# Reshaping a minibinder for a succinylglutamate desuccinylase/aspartoacylase catalytic domain-containing protein

Target sequence: MSTTTRIWTPVDFNRDGKQTGSLRLPISSDLSAYGWIPIPVVCIKNGDGPTAVLIAGTHGDEYEGQIALLELARSLDPSAITGRIIILPALNFPAVEAGRRVSPLDEGNLNRLYPGEAHGTATQMIAHYVTTAMLPMADLVVDLHSGGRSLDYVPCALIRPCADKQLDDRQMEMLRVFGAPISYITDGKGGGGNTTLPATAEPLGVPVITAELGGGAMLRSYGKELARFAVLRLLDHIGIRADRTLAQPQQTRMMVGGRDGFLYAESDGLFEPAATPGQEVTAGQHAGYLHSIERPTDPPISLTFGTSGLVACRRFPTLTKRGDCLYTLMQDVEGAARK

Starting binder, 94 residues: SQEAEVVREAAKSLYEQLSNPKAKRLNLEISALFIKALDDMNAGKFDEARRALDRVEELIGEIAKTGPETEYVVENLKLILGIVRMFVNTAERQ

Co-folded model of the target and the binder:
């Protein structure tokens, strides 16, 4: 451990019961020279047992997971569990408070700053706290995301493949327990490489399940309910809960994706899509138009899919800049498809 | 089933967002049809599942006609419909 975290909390993670409190992120500002920003935390514990760390609000404009975790924080009863549940429903709280993907304090994207820095920016300190204080306690991490303001996803869960076979197998089984409509193994190329929470958890042997629950500037009720039920199933799976009333997951569509399945805007303009999340498409199929504002009489650029697959997410905003990702495609995993 | 529980609770959440009594009744009918479609799917009755989902699509359109304030609910129901259709198509391939 390279440096002690600068974040502190009055919450005692070893005490039984339900505690509500804050992590305290130190700040020095014009109106508060020696202040702190609250990061909400709930700890629910009963005796010795596994620890689950449940995270939402890594990006501040991704709400399905935040609401699901707030509902769980209210409803989970310490007397009905064995072990510990740590809930961080708004982890990058400055970003959440601002309704932004990145923190207004430092423009930090939390999931690009792991393992963090104890003496870094506010967002780097948050990543450092998770790395040094949360991951060592965790038997499972669930990190709940959505497409925020920029993307609209078919609700899915994902894992980062890892070299440790036992960890990889645990994550694969937990992906099936999550039971999202789509589950996929990311190649890491579009997801921040080694600066993400899953990449930081891997050398510690901590399984991480990530979900993308919706997006498109609208709260998706399916994604919120999926997250709530899936977290409960994962808690059952690792032995924290003994509630057997939830239906067991039946099947998830196992898929693979990566940057090769992305369709990017090659110019600025207005994106008119011709496909929706959840649609099957083929290579060469029409994907929509990109209309020029600056050259209003130019015919629009006709967009086509370069590969076949399922549209897992699509750009939500119509106004588009060169380089924006318009679609992400996924393909069924060979040998795991529907058999 | 897990899928049925998620769909049921998601549709219940949307019911609470509606004020028009006709839209509320249509939402309840849609929720029942989603569950019927999933039951039909699990019984291998894929054409029956699709017919139920086609009826859902019609009823979503009827909710939309009750007023523009239903947009939130209508868009969420369309997403659920797309997901359940994907479930049916995937299950049939097996």
């Amino acid at each position: 451990m390279s440096t002690t975290t600068r974040i502190w909390t009055p919450v005692d993670f070893n005490r039984d019961g339900k505690q509500t409190g804050s992590l305290r992120l130190p700040i020095s500002s014009d109106l508060s020279a020696y202040g702190w920003i609250p990061i909400p935390v709930v700890c629910i514990k009963n005796g010795d047992g596994p620890t689950a760390v449940l995270i939402a609000g890594t990006h501040g404009d991704e709400y399905e997971g935040q609401i699901a975790l707030l509902e769980l924080a209210r409803s989970l009863d310490p007397s009905a569990i064995t072990g510990r549940i740590i809930i961080l429903p708004a982890l990058n709280f400055p970003a959440v408070e601002a309704g932004r993907r990145v923190s207004p304090l430092d423009e930090g994207n939390l999931n690009r700053l792991y393992p963090g820095e104890a003496h870094g920016t506010a967002t780097q300190m948050i990543a450092h706290y998770v790395t040094t204080a949360m991951l060592p306690m965790a038997d499972l991490v669930v990190d709940l995301h959505s497409g925020g303001r920029s993307l609209d996803y078919v609700p899915c869960a994902l894992i980062r493949p890892c070299a440790d076979k036992q960890l990889d197998d645990r994550q694969m089984e937990m992906l099936r327990v999550f039971g999202a409509p789509i589950s996929y193994i990311t190649d890491g190329k579009g997801g921040g490489g080694n600066t993400t929470l899953p990449a930081t958890a891997e050398p510690l042997g901590v399984p991480v399940i990530t979900a993308e629950l919706g997006g498109g500037a609208m709260l998706r009720s399916y994604g919120k309910e999926l997250a709530r039920f899936a977290v409960l199933r994962l808690l059952d799976h690792i032995g924290i809960r003994a509630d057997r009333t939830l239906a067991q997951p039946q099947q998830t569509r196992m898929m693979v994706g990566g940057r090769d399945g992305f369709l990017y805007a090659e110019s600025d303009g207005l994106f008119e899509p011709a496909a929706t999340p959840g649609q099957e498409v083929t290579a060469g199929q029409h994907a929509g138009y990109l209309h020029s504002i600056e050259r209003p009489t130019d015919p629009p650029i006709s967009l086509t899919f370069g590969t076949s697959g399922l549209v897992a997410c699509r750009r939500f905003p119509t106004l588009t800049k060169r380089g924006d990702c318009l679609y992400t495609l996924m393909q069924d995993v060979e040998g795991a498809a529907r058999k | 089933s897990q899928e049925a529980e998620v769909v049921r609770e998601a549709a219940k959440s949307l019911y609470e967002q509606l004020s028009n009594p006709k839209a509320k009744r249509l939402n309840l009918e849609i929720s029942a049809l989603f569950i019927k479609a999933l039951d039909d799917m699990n019984a291998g009755k894929f054409d029956e599942a699709r017919r139920a989902l086609d009826r859902v699509e019609e009823l979503i359109g009827e909710i939309a006609k009750t007023g523009p304030e239903t947009e939130y609910v209508v868009e969420n129901l369309k997403l659920i419909l797309g997901i359940v259709r994907m479930f049916v198509n995937t299950a049939e391939r097996q």

The site centres on a target helix bearing S221, Y222, E225, L226, F229 and R233. Around it lie the target's loop residues P155, P181 and M218 to R220, and its strand residues I182, R253, E280 and L310. The binder meets this surface mainly with helices 1 and 4.

All structures here are computer models, and all binding outcomes are predictions drawn from them, not measurements. Each mutant is made from the current lead, initially the starting binder, and compared with it.

## Mutant 1

Should I expect L14E, E75R, F87Y and R93E together to boost binding?

Prediction: No, expect a decline.

On helix 1, E14 trades packing against target S221 for a hydrogen bond. On helix 4, Y87 adds hydrogen bonds to target Y222 and Q251, but R75 gives up target M218, and E93 loses the salt bridge to target E280. The losses may outweigh the new bonds, though no single substitution can be blamed.

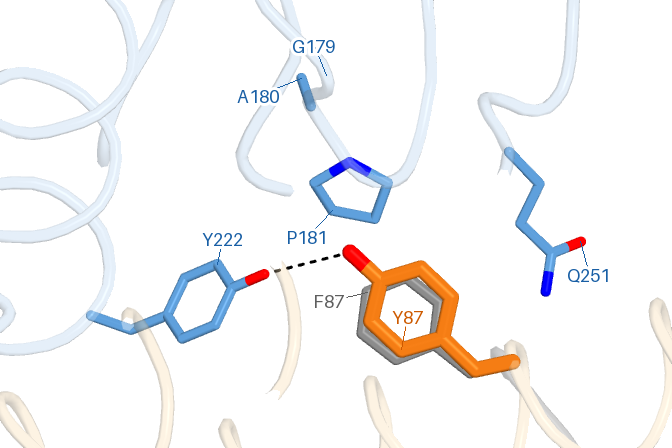
F87Y, with the old side chain in gray, the new in orange, and target residues including P181, Y222 and Q251 in blue. The close-ups each come from a single predicted structure, whose polar contacts are dashed; only those that persist from model to model count as bonds in the text.

## Mutant 2

Is R93W affinity-enhancing, affinity-reducing or affinity-neutral?

Prediction: Affinity-reducing.

At the end of helix 4, arginine pairs with target E280, despite the like charge of target R253 nearby. Tryptophan finds no lasting partner, and the missing salt bridge plausibly contributes to the decline.

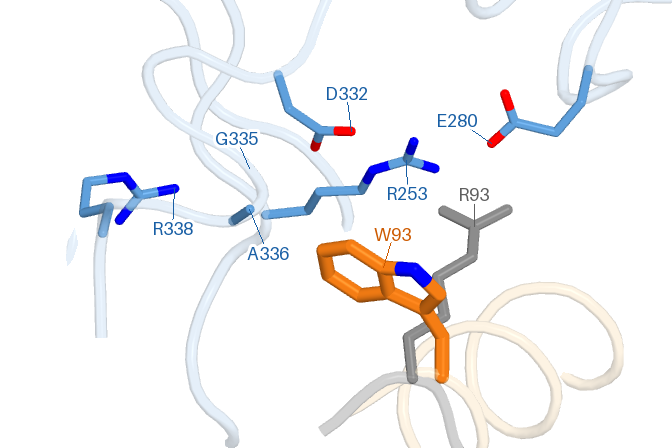
R93W with target residues including R253 and E280.

## Mutant 3

Does I80Y make a worse binder than the current lead?

Prediction: Yes, it binds worse in the model.

Both side chains reach from helix 4 to target Y222, but with tyrosine present, binder V7 and I83 lose contact with that residue. The larger ring may crowd a spot that several small hydrophobic side chains otherwise share.

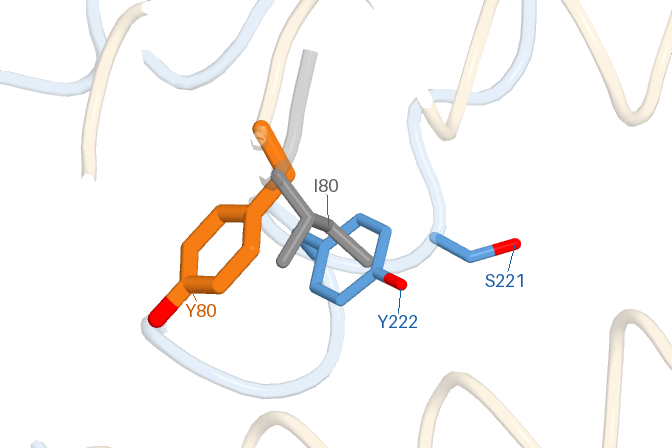
I80Y beside target S221 and Y222.

## Mutant 4

For binding, is the mutant with A10E, M86Q, N89Y and E92R an upgrade or a downgrade?

Prediction: A large downgrade.

On helix 1, A10 rests against target S221 and Y222, which glutamate only grazes. On helix 4, Q86 exchanges hydrophobic contact with target I182 for hydrogen bonds to target R253 and G278. Y89 reaches target R253 and D332, while R92 stays unengaged. The binder shifts, and its E5 and V6 leave target F229, suggesting that the new polar bonds compensate poorly for lost packing.

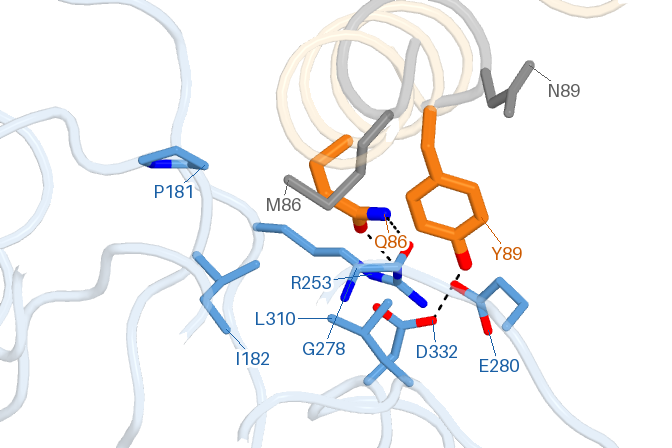
M86Q and N89Y with target residues including I182, R253, G278 and D332.

## Mutant 5

Should I expect a boost in binding from V7M, A10L, L14R and N89Y?

Prediction: No, expect a steep decline.

M7 keeps target Y222, L10 adds target E225, and Y89 meets target E280. However, R14 loses target S221, and binder V6 loses target L226. Three larger side chains may seat helix 1 badly, but the contacts do not clearly explain so large a drop.

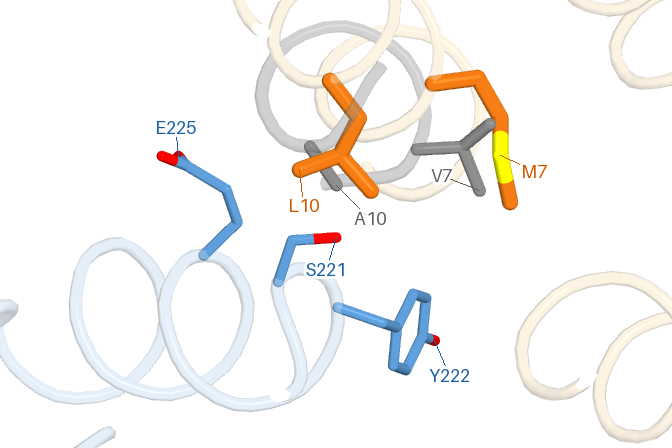
A10L and V7M beside target S221, Y222 and E225.

## Mutant 6

How should A10V be categorised: affinity-enhancing, affinity-reducing or affinity-neutral?

Prediction: Affinity-neutral, so the current lead stays.

Valine keeps alanine's contact with target S221 and touches target E225 in place of Y222. A slightly larger hydrophobic side chain seems tolerable here, without offering an advantage.

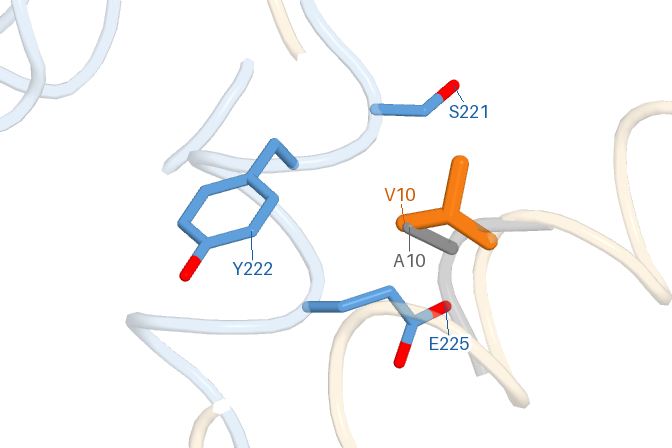
A10V beside target S221, Y222 and E225.

## Mutant 7

After E9Y, A10V, A91S and E92V, is the binder worse than the current lead?

Prediction: Yes, weaker binding is expected.

Y9 removes a negative charge near target E225 while still lying against it and target F229. V10 adds contact with target E225, and S91 and V92 on helix 4 make little or no contact. Any electrostatic relief may be outweighed as binder V6, V7 and L14 shed contacts, though A10V alone loses those same contacts without penalty. The cause remains unclear.

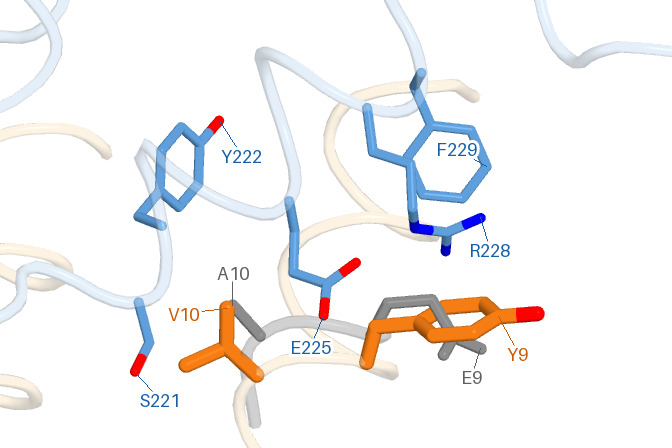
E9Y and A10V with target residues including S221, E225 and F229.

## Mutant 8

For binding to the target, is Q2F an upgrade or a downgrade?

Prediction: An upgrade, and this mutant becomes the current lead.

Near the start of helix 1, glutamine touches target R233 and P249. Phenylalanine keeps both and also reaches target G179, L226, F229 and A247. Its ring appears to fill a largely hydrophobic pocket that the polar amide uses poorly.

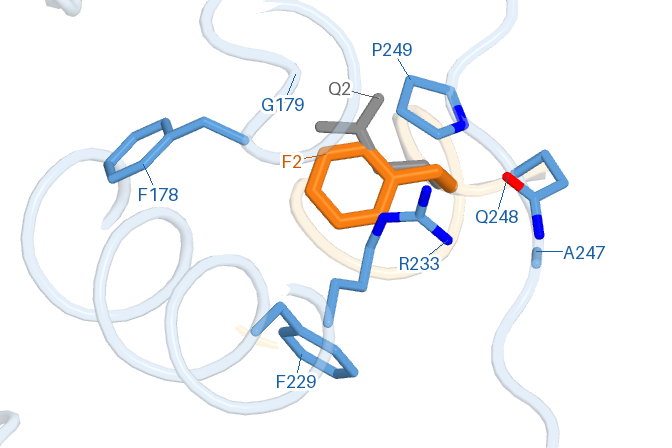
Q2F among target residues including G179, F229, R233 and P249.

## Mutant 9

Should I expect L79Y to strengthen binding?

Prediction: Yes, a boost is likely. L79Y joins Q2F in the current lead.

On helix 4, leucine leans on target R220. Tyrosine preserves that contact, extends to target P155 and Y222, and hydrogen-bonds to the backbone of target Y153. A broad ring with a polar tip seems well suited to a patch offering both a packing surface and an accessible backbone.

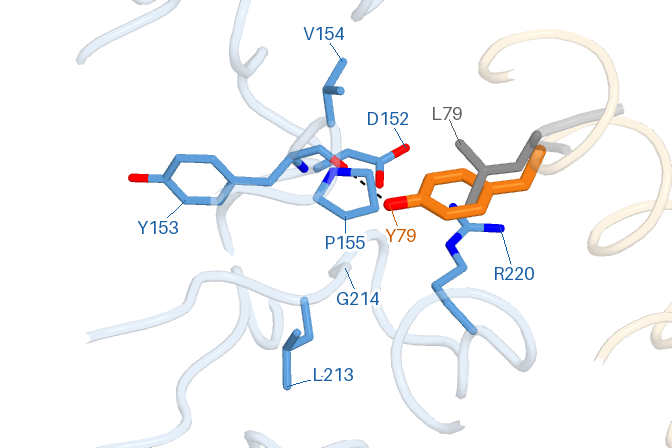
L79Y with target residues including Y153, P155 and R220.

## Mutant 10

Does F2Y count as affinity-enhancing, affinity-reducing or affinity-neutral?

Prediction: Affinity-neutral, and F2 is retained.

Tyrosine occupies much the same pocket and adds a hydrogen bond to the backbone of target F178. That bond may only repay the cost of stripping water from the hydroxyl group.

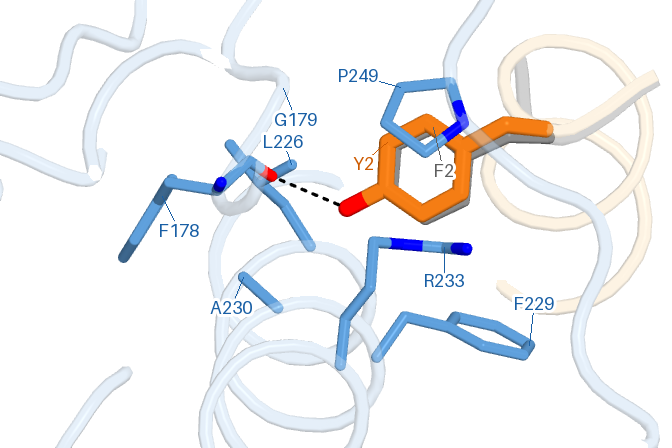
F2Y among target residues including F178, L226, F229 and R233.

## Mutant 11

Do V6Y, Y79I, I80H and T90I leave a worse binder than the current lead?

Prediction: Yes, far worse.

The model cannot place this mutant reliably, so its contacts are unknown. In the current lead, V6 and I80 sit against target Y222, while Y79 and T90 hydrogen-bond to target Y153 and R253, respectively. Isoleucine side chains cannot form such bonds, and new rings at binder positions 6 and 80 could crowd the interface.

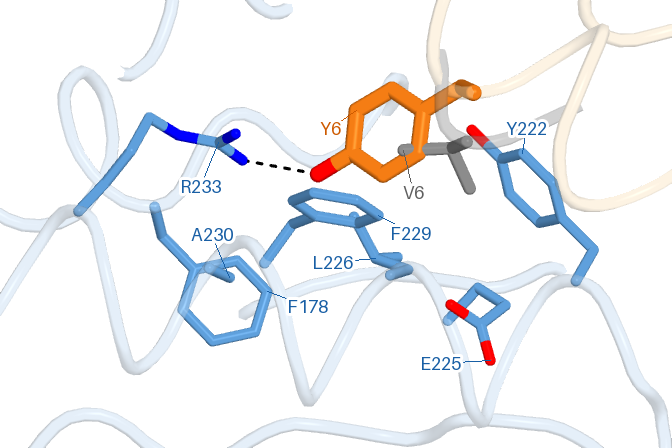
V6Y with target residues including Y222, E225, L226 and F229.

## Mutant 12

Is the combination of F2L, E5K, I80K and F87I a binding upgrade or downgrade?

Prediction: A large downgrade.

L2 still touches target F229 and R233 but loses pocket contacts including G179 and L226. K5 meets target F229, while K80 and I87 remain against target Y222 and P181, respectively. An underfilled pocket and a charge at the hydrophobic position 80 are plausible causes, but this mutant isolates neither.

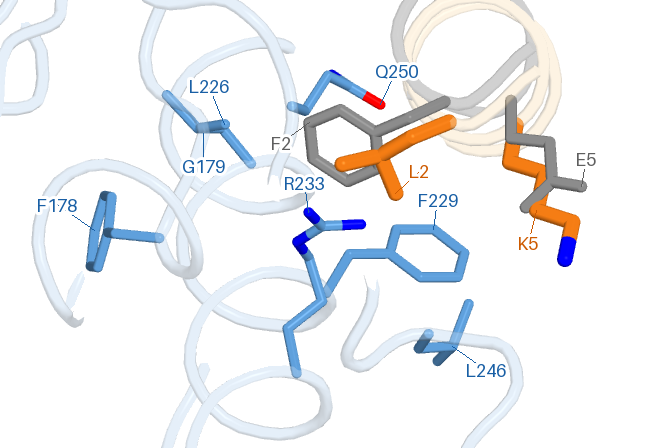
F2L and E5K with target residues including G179, L226, F229 and R233.

## Mutant 13

Should I expect tighter binding from F2M?

Prediction: No, expect essentially no change. The current lead keeps F2.

Methionine lacks the ring's contacts with target L226 and F229 but holds target G179, R233, A247 and P249. Its backbone also hydrogen-bonds to that of target Q248, which may compensate. An aromatic ring therefore seems not to be essential here.

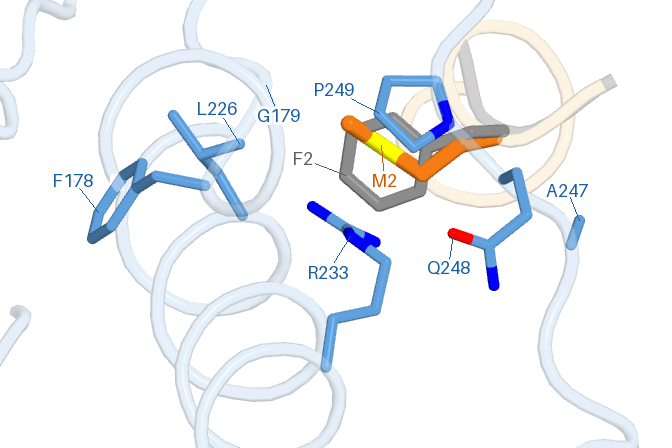
F2M among target residues including G179, R233, Q248 and P249.

## Mutant 14

Taken together, are E3D, A11T, K65A and M86L affinity-enhancing, affinity-reducing or affinity-neutral?

Prediction: Affinity-enhancing. All four enter the current lead.

L86 keeps target I182 and L310 but releases V154 and G278. D3 loses glutamate's hydrogen bonds to the target backbone at Q250 and Q251. Position 11 on helix 1 and position 65 on helix 3 have no stable target contact before or after. Elsewhere, binder F2 trades target A247 and P249 for A230, and binder E5 and V6 settle against target F229. Helix 1 may sit better, but no one substitution can take the credit.

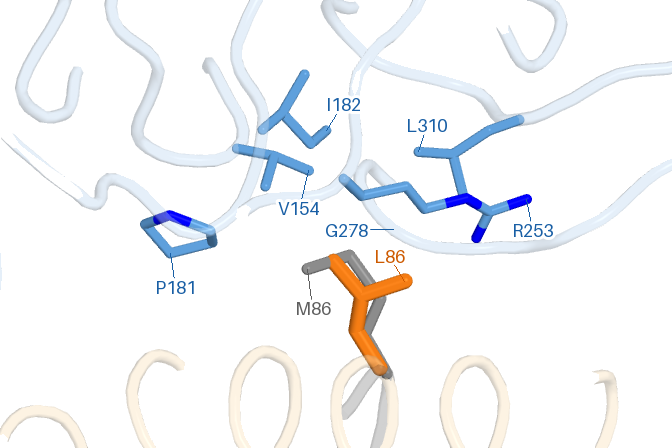
M86L with target residues including V154, I182, G278 and L310.

## Which design ranks highest?

Mutant 14, carrying Q2F, E3D, A11T, K65A, L79Y and M86L, is predicted to bind far better than the starting binder, and its interface is modelled with confidence.

Final sequence: SFDAEVVREATKSLYEQLSNPKAKRLNLEISALFIKALDDMNAGKFDEARRALDRVEELIGEIAATGPETEYVVENLKYILGIVRLFVNTAERQ

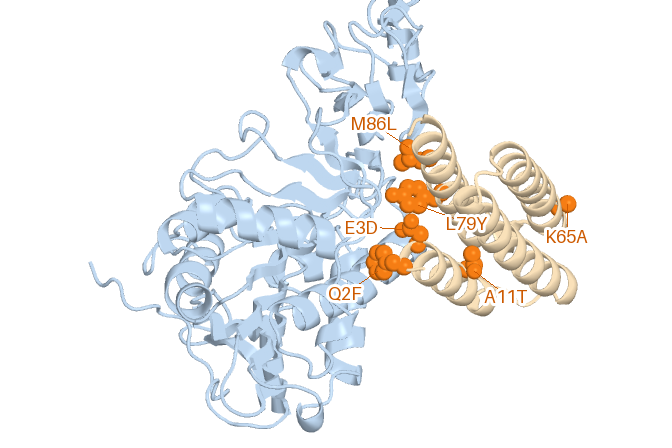
The final complex, with the target in pale blue, the binder in pale orange, and side chains that differ from the start as orange spheres.

## What does this target want from a binder?

The predictions favor a large, mostly hydrophobic side chain at binder position 2, where phenylalanine, tyrosine and methionine perform similarly. They also favor tyrosine at 79, which combines packing with a hydrogen bond to the backbone of target Y153.

Around target Y222, the favored designs keep compact hydrophobic residues: binder V6, V7, I80 and I83, with alanine or valine at 10. Binder Y72 and N76 hydrogen-bond to the target backbone, F87 covers target P181, and leucine or methionine at 86 meets target I182 and L310. Arginine ranks above tryptophan at 93, although its salt bridge is absent from the final model.

The predictions argue against tyrosine at 80. Less certainly, because the substitutions come in groups, they disfavor charges at 10, 14 or 80 and enlarging several helix 1 residues at once. Extra hydrogen bonds alone do not reliably improve predicted binding.